The target is the tRNA-binding domain of methionine–tRNA ligase from Haloquadratum walsbyi: EFEELDLRVAEIIETEPIEDADKLARIVVDLGIEQRQLVAGIRQLHDLDDLIGETVVIVANLEKAEIFGVESNGMLLAAGADADLLTTREDADPGTSIQ

The starting binder is an antibody Fv: VH: EVQLVESGGGLVQPGGSLRLSCAASGFTFSDYEMNWVRQAPGKGLEWVGEILPKKHGGTTHYAESVKGRFTISRDDSKNSLYLQMNSLKTEDTAVYYCARQGPREDDIADNYTSLDPWGQGTTVTVSS VL: DIVMTQTPLSLSVTPGQPASISCKSSQSLLHSAVLRPLNWVLQKPGQSPQRLIYEVSNRDSGVPDRFSGSGSGTDFTLKISRVEAEDVGVYYCMQGLDHPTFGQGTKLEIK

A model of the two together, with the target as the first chain:
Amino acid sequence: EFEELDLRVAEIIETEPIEDADKLARIVVDLGIEQRQLVAGIRQLHDLDDLIGETVVIVANLEKAEIFGVESNGMLLAAGADADLLTTREDADPGTSIQ
Amino acid sequence: EVQLVESGGGLVQPGGSLRLSCAASGFTFSDYEMNWVRQAPGKGLEWVGEILPKKHGGTTHYAESVKGRFTISRDDSKNSLYLQMNSLKTEDTAVYYCARQGPREDDIADNYTSLDPWGQGTTVTVSS
Amino acid sequence: DIVMTQTPLSLSVTPGQPASISCKSSQSLLHSAVLRPLNWVLQKPGQSPQRLIYEVSNRDSGVPDRFSGSGSGTDFTLKISRVEAEDVGVYYCMQGLDHPTFGQGTKLEIK
């Protein structure tokens, strides 16, 4: 089951609150060979500007969706009530596969 | 034991005001987002508004039907949530519940979007 | 707001028979940093609402295994494999992707 998810290291390069939502943000990540946009419910839990440049982990093989008119093509992974973002200890390169 | 207890409901005339309280116990109240949800007689559940923990700015959001008339606040030192209702209308007649949003403190599998627990509710009747 | 639409709104079931409740959201609930933010709430007659199922399919403590939730994206289902008299009440789906919103409720009665 774990191997059916395509988990990748990514770097956050852009964040923007979604104007029509209370808790959602548009996040653009770098996967090395491509960039991806996703929608995440972390707006109230993080200072969005502070996230730019952070190494994170995403699910890269989900179907695309549209949420409040914003395309989402991936899911950011987080832990716990404060949505602590999963990362790598040594800032692995964008696009690195999680095994 | 985690508990939420609402109080302050009653009969009020249209245009009047009422302040509801929700007393919390059994958990670290300051860590949790809190919600007010209401239920008109014979009707379904309707979200009224939310207030985030102060560590996340203490931000409030409201349903369009109550925006400008209702104000949610919290006092973490008293483990209490409040709903100030002004300019009340007959359509505000309902049972008002407070509900905690977020994972149980010791359950990493629980998501932080569900509402649990709910209080017993307090009844507000707006009638001439 | 994210609109949650339930069908049916009323359901009358012979004891021992299955029941199924559908919930559809106006927005996808899959693509968020939080786990699947679709929940089911039960309000028994004369009682406060109580959490039944969280994260689409996880039963709350004390919920019998005849209750199961499933679905993804915009389409979700609550199933009761064998309805019992204690199951009567109103079932609501609820999303937490943004601020909470509820379906209209499905009233379950015993035939």

Binder residues are marked VH or VL and numbered sequentially along each chain; unmarked residues are the target's. Every structure here, and every gain, loss or neutral effect, is a computational estimate rather than a measurement.

The site mixes charged and nonpolar surfaces. Target Lys23 forms salt bridges with VH Glu33 and VH Glu50, and Asp82 pairs with VH Lys55. VH Leu52 and VH His56 rest on Gln44 and Leu45, respectively. The light chain hydrogen-bonds around Asp22 and covers Leu24, Leu62, Ala65 and Phe68.

## Variant 1: VL 97

Phenylalanine in place of VL Leu97 is neutral in silico, so the starting design remains the running best. The ring keeps the contact with target Leu24 and also reaches Ile67, while the VH Lys55 salt bridge is lost elsewhere. Either hydrophobic side chain appears to serve.

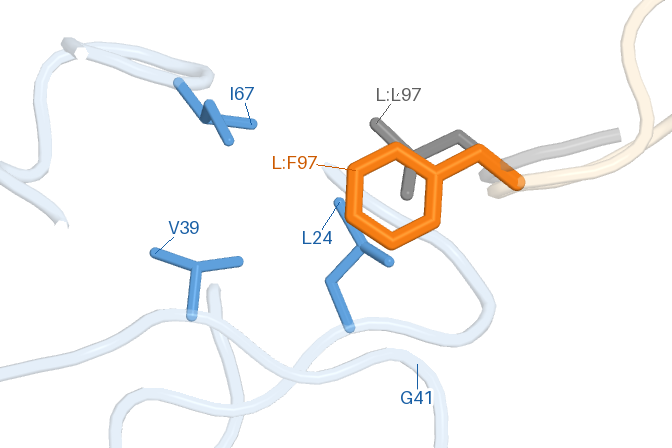
Phenylalanine (orange) in place of VL Leu97 (gray), with target Leu24, Val39, Gly41 and Ile67 in blue. Dashes in these pictures mark polar contacts in a single prediction; the text goes by what most predictions agree on, which may be fewer bonds.

## Variant 2: VH 105 and VL 32

With aspartate in place of VH Glu105 and valine in place of VL Ser32, the design underperforms the running best. Neither acid has a steady target contact. Valine presses against Leu24, Ala40 and Gly41, where serine only grazed the surface, but the pose shifts and the salt bridges from VH Glu50 and VH Lys55 disappear. Those losses may outweigh the added packing.

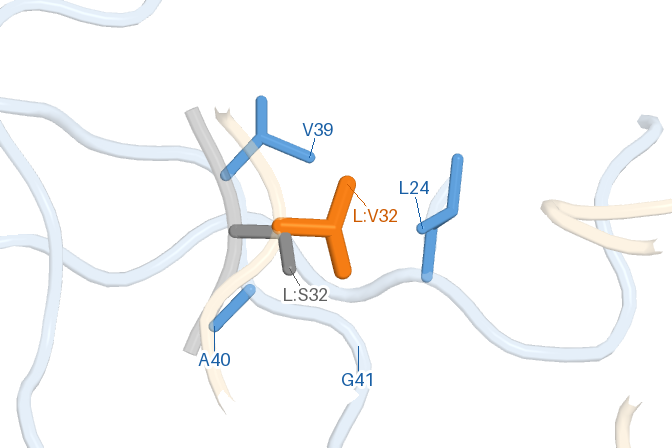
Valine in place of VL Ser32, beside target Leu24, Val39, Ala40 and Gly41.

## Variant 3: VH 56 and VH 101

Methionine in place of VH His56 and aspartate in place of VH Gln101 leave the estimate about level, and neither is kept. In a shifted pose, methionine meets Gln44, whereas histidine met Leu45. The aspartate forms a salt bridge with Lys23, which glutamine hardly reached, but VH Glu50 loses its own, suggesting an exchange of partners without net gain.

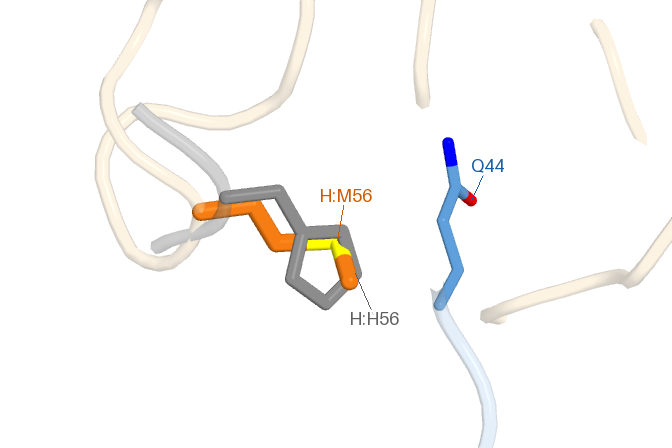
Methionine in place of VH His56 near target Gln44, with the old binder overlaid on the new pose.

## Variant 4: VH 52 and VL 99

Glutamine in place of VH Leu52, together with proline in place of VL His99, is strongly disfavored by the calculation. The leucine lay against Gln44 and the histidine hydrogen-bonded to Asp22, but the variant cannot be placed reliably on the target. Proline cannot supply that bond and may distort its loop, although no contacts are available to confirm this.

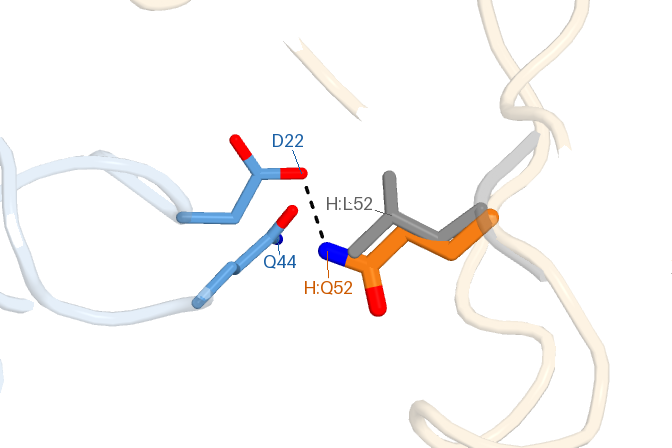
Glutamine in place of VH Leu52, with target Asp22 and Gln44 and the old binder overlaid on the new pose.

## Variant 5: VH 107 and VL 34

A variant with tyrosine in place of VH Asp107 and leucine in place of VL Val34 outperforms the start in silico and becomes the running best. The aspartate had no stable partner, whereas the tyrosine's backbone hydrogen-bonds to that of Ala78, in a target strand. Leucine reaches Leu5, Val59 and Met75, where valine only brushed Met75.

The pose shifts, and more of the third VH loop (CDR-H3) engages, at Leu76, Gly80 and Ala81. Backbone pairing and fuller hydrophobic contact could both contribute; the edits are not tested separately.

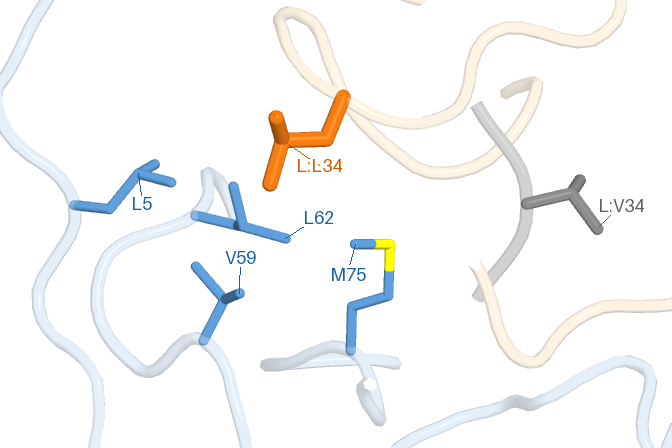
Leucine in place of VL Val34 among target Leu5, Val59, Leu62 and Met75, with the old binder overlaid on the new pose.

## Variant 6: VH 106

Serine in place of VH Asp106 makes little computed difference and is not carried forward. Some packing against Gly80 goes, but the backbone hydrogen bond to it survives. The main chain probably does much of the work here.

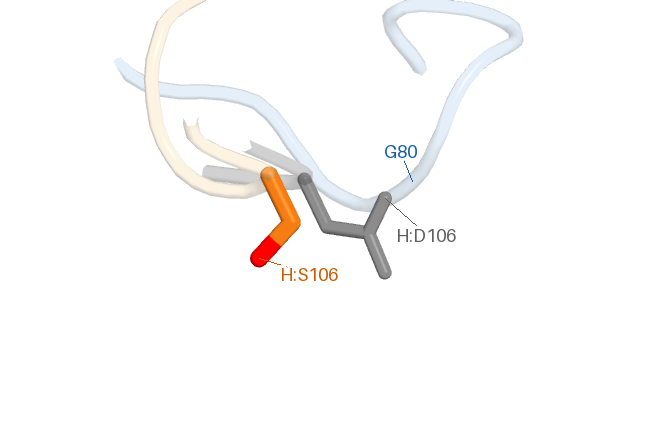
Serine in place of VH Asp106, next to target Gly80.

## Variant 7: VH 110

Phenylalanine in place of VH Asp110 is favored by the calculation and joins the running best. Aspartate lay against Ala40 and Gly41, hydrogen-bonding to the latter's backbone. The ring covers the same residues and extends to Leu24 and Val39, while VH Ala109 gains a backbone bond to Gly41.

This edit stands alone, so the gain is its own. The small alanine and glycine likely leave a nonpolar floor that suits a flat ring better than a charge, which is costly to remove from water.

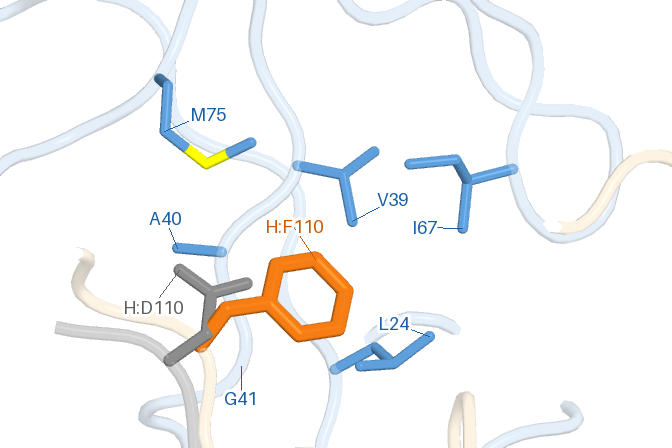
Phenylalanine in place of VH Asp110, with target Leu24, Val39, Ala40, Gly41, Ile67 and Met75.

## Variant 8: VH 108 and VH 111

Tyrosines in place of VH Ile108 and VH Asn111 underperform in silico and are dropped. The first trades contact with Met75 for a backbone bond to Ala78. The second gives up Leu45 and a backbone bond to Gly41, settling on Leu24, Ala40 and Gly41, the patch VH Phe110 holds in the running best. The pose shifts and VH Asp106 leaves Gly80, suggesting that the loop has slipped out of register.

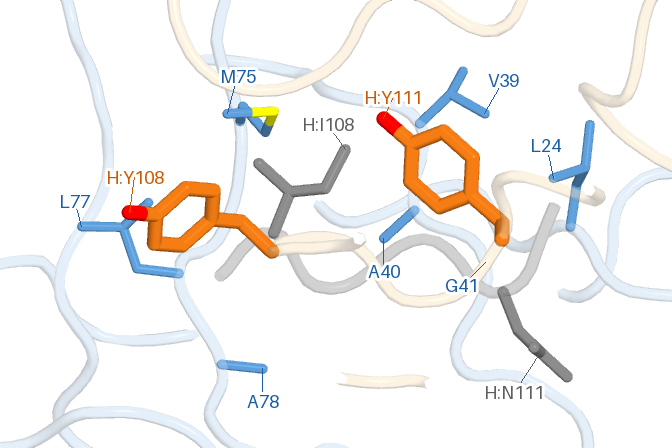
Tyrosines in place of VH Ile108 and VH Asn111, near target Leu24, Ala40, Gly41, Met75 and Ala78.

## Variant 9: VH 111 and VL 31

Pairing tyrosine in place of VH Asn111 with leucine in place of VL His31 is heavily disfavored by the calculation. This time the tyrosine keeps the Gly41 bond and Leu45 contact, adding Lys23. The histidine nestled among Leu62, Ala65, Ile67 and Met75 and hydrogen-bonded to Ser72 and Gly74; leucine touches only Val39 and Ile67. Backbone bonds from VH Tyr107 and VH Ala109 also vanish. Lost polar anchoring is a plausible cause, though neither edit is isolated.

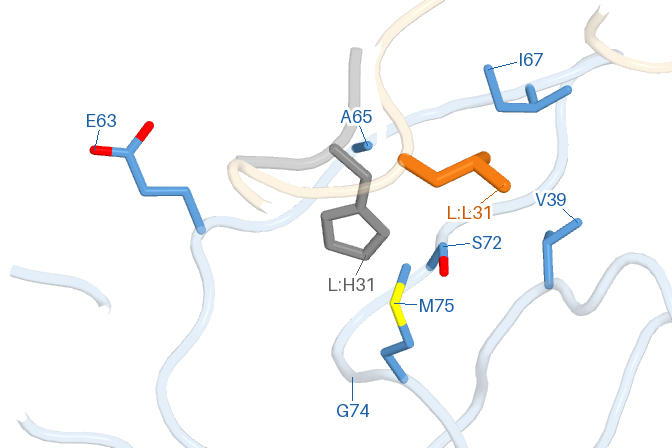
Leucine in place of VL His31, with target Val39, Ala65, Ile67, Ser72, Gly74 and Met75.

## Variant 10: VH 108 and VL 28

With tryptophan in place of VH Ile108 and tyrosine in place of VL Ser28, the variant underperforms by a wide margin. Tryptophan extends beyond Met75 to Val59 and Leu77. Tyrosine hydrogen-bonds to Glu63 and leans on Ala65, where serine merely skimmed Glu66. However, VH Glu33 and VH Glu50 lose their salt bridges to Lys23, so accommodating the extra bulk may cost more than it returns.

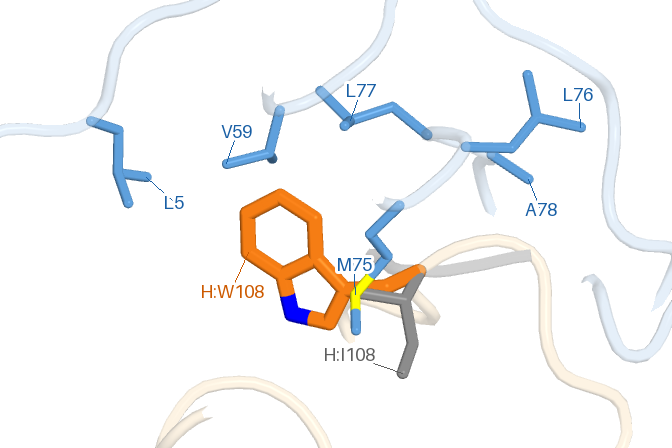
Tryptophan in place of VH Ile108, beside target Leu5, Val59 and Met75 through Ala78.

## Variant 11: VH 110 and VL 32

Aspartate in place of VH Phe110, combined with valine in place of VL Ser32, is sharply disfavored against the running best. Aspartate bonds to the Gly41 backbone and touches Ile42, but gives up the ring's nonpolar patch. Valine adds Glu63 to serine's contact with Leu62. Backbone pairing with Ala78 and Gly80 is lost. Given variant 7, removing the ring probably explains part of the decline.

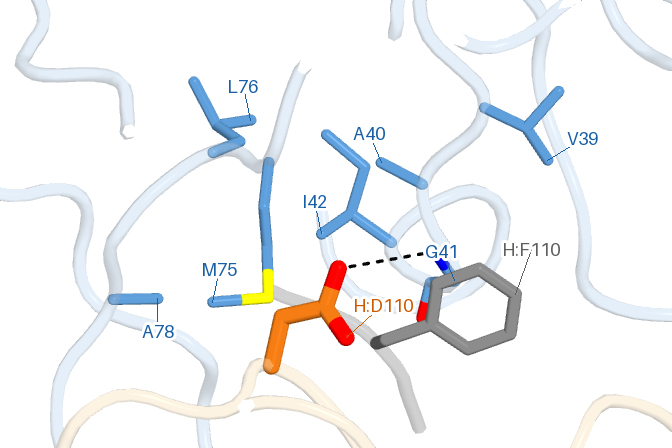
Aspartate in place of VH Phe110, with target Val39 through Ile42, Met75, Leu76 and Ala78.

## Variant 12: VH 52 and VH 106

Glutamines in place of VH Leu52 and VH Asp106 outperform the running best in silico, and both are carried forward. VH Gln52 keeps leucine's contact with target Gln44 and adds a hydrogen bond, as neighboring amides readily can. VH Gln106 preserves the Gly80 backbone bond and extends its packing to Ala81. Either edit may supply the gain. The result also makes proline the likelier cause of the loss in variant 4.

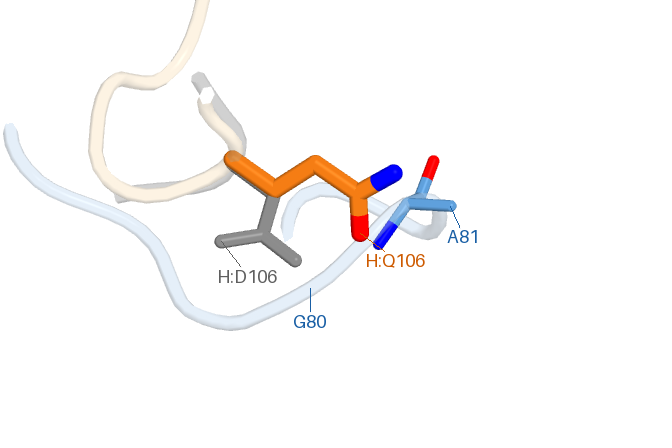
Glutamine in place of VH Asp106, alongside target Gly80 and Ala81.

## Variant 13: VH 106 and VL 32

Tyrosine in place of VH Gln106, with valine in place of VL Ser32, greatly underperforms in silico. Tyrosine reproduces glutamine's contacts, and valine sits against Leu62 and Glu63, which serine scarcely reached. Nearby, VL His31 changes hydrogen-bond partners, VH Phe110 loses Ile67 and VL Leu97 loses Phe68. Crowding by valine is possible, but the contacts do not explain so large a drop.

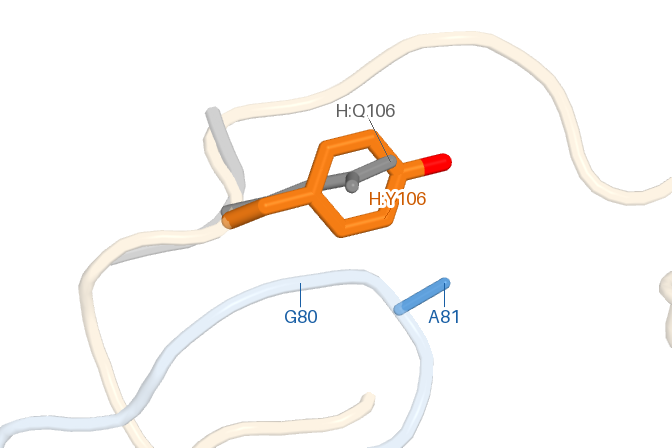
Tyrosine in place of VH Gln106, alongside target Gly80 and Ala81.

## Variant 14: VH 59 and VH 108

Serine in place of VH Thr59 and phenylalanine in place of VH Ile108 are together disfavored by the calculation, and the running best stands. Serine, like threonine, only grazes Gln44. The ring adds Leu77 to the Met75 contact, while VH Phe110 exchanges Ile67 for Met75 and VL His31 loses Ala65. The added bulk may unsettle neighboring packing.

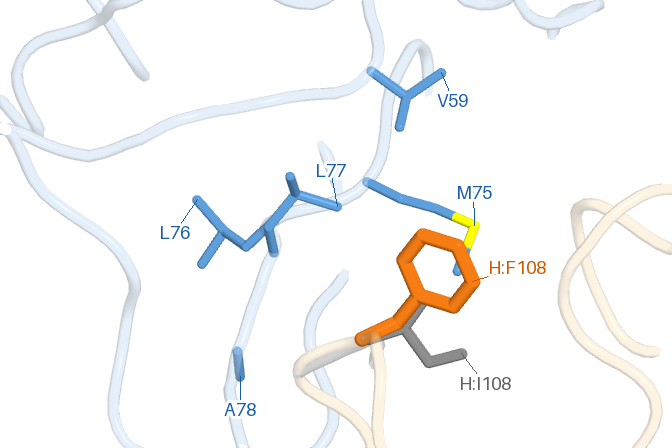
Phenylalanine in place of VH Ile108, near target Val59 and Met75 through Ala78.

## The resulting design

Variant 12 is the best overall and far outperforms the start in silico. It carries VH Gln52, VH Gln106, VH Tyr107, VH Phe110 and VL Leu34, and its interface is modelled with confidence.

Its sequence is: VH: EVQLVESGGGLVQPGGSLRLSCAASGFTFSDYEMNWVRQAPGKGLEWVGEIQPKKHGGTTHYAESVKGRFTISRDDSKNSLYLQMNSLKTEDTAVYYCARQGPREQYIAFNYTSLDPWGQGTTVTVSS VL: DIVMTQTPLSLSVTPGQPASISCKSSQSLLHSALLRPLNWVLQKPGQSPQRLIYEVSNRDSGVPDRFSGSGSGTDFTLKISRVEAEDVGVYYCMQGLDHPTFGQGTKLEIK

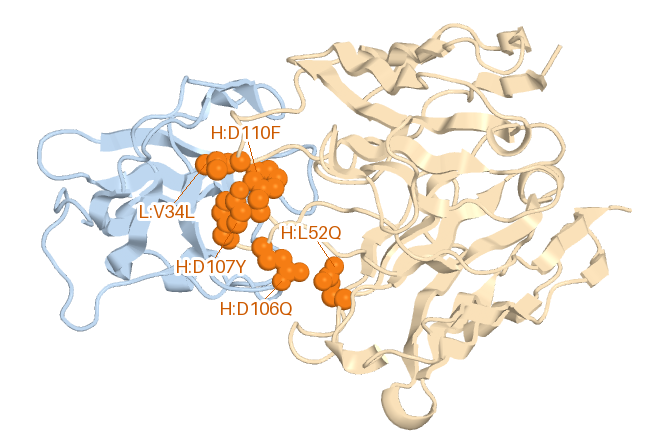
The whole complex, with the target pale blue, the binder pale orange and side chains that differ from the start as orange spheres.

The predictions favor a CDR-H3 whose backbone pairs with target Gly41, Leu76, Ala78 and Gly80. The clearest side-chain preference is for phenylalanine over aspartate at VH 110, above Leu24 and Val39 through Gly41. Tyrosine at VH 107 and leucine at VL 34, the latter against Val59 and Met75, are favored as a pair, as are glutamines at VH 52 and VH 106. Around this core, the favored designs keep acids at VH 33 and VH 50 for Lys23, and hydrogen-bonding histidines at VL 31 and VL 99.

The calculations argue against aromatic rings at VH 108 or VH 111, valine at VL 32, leucine at VL 31, tyrosine at VL 28 and proline at VL 99, although each appears only alongside another edit. Extra local contact tends to bring no predicted benefit when the backbone pairing or the salt bridges to Lys23 are lost with it.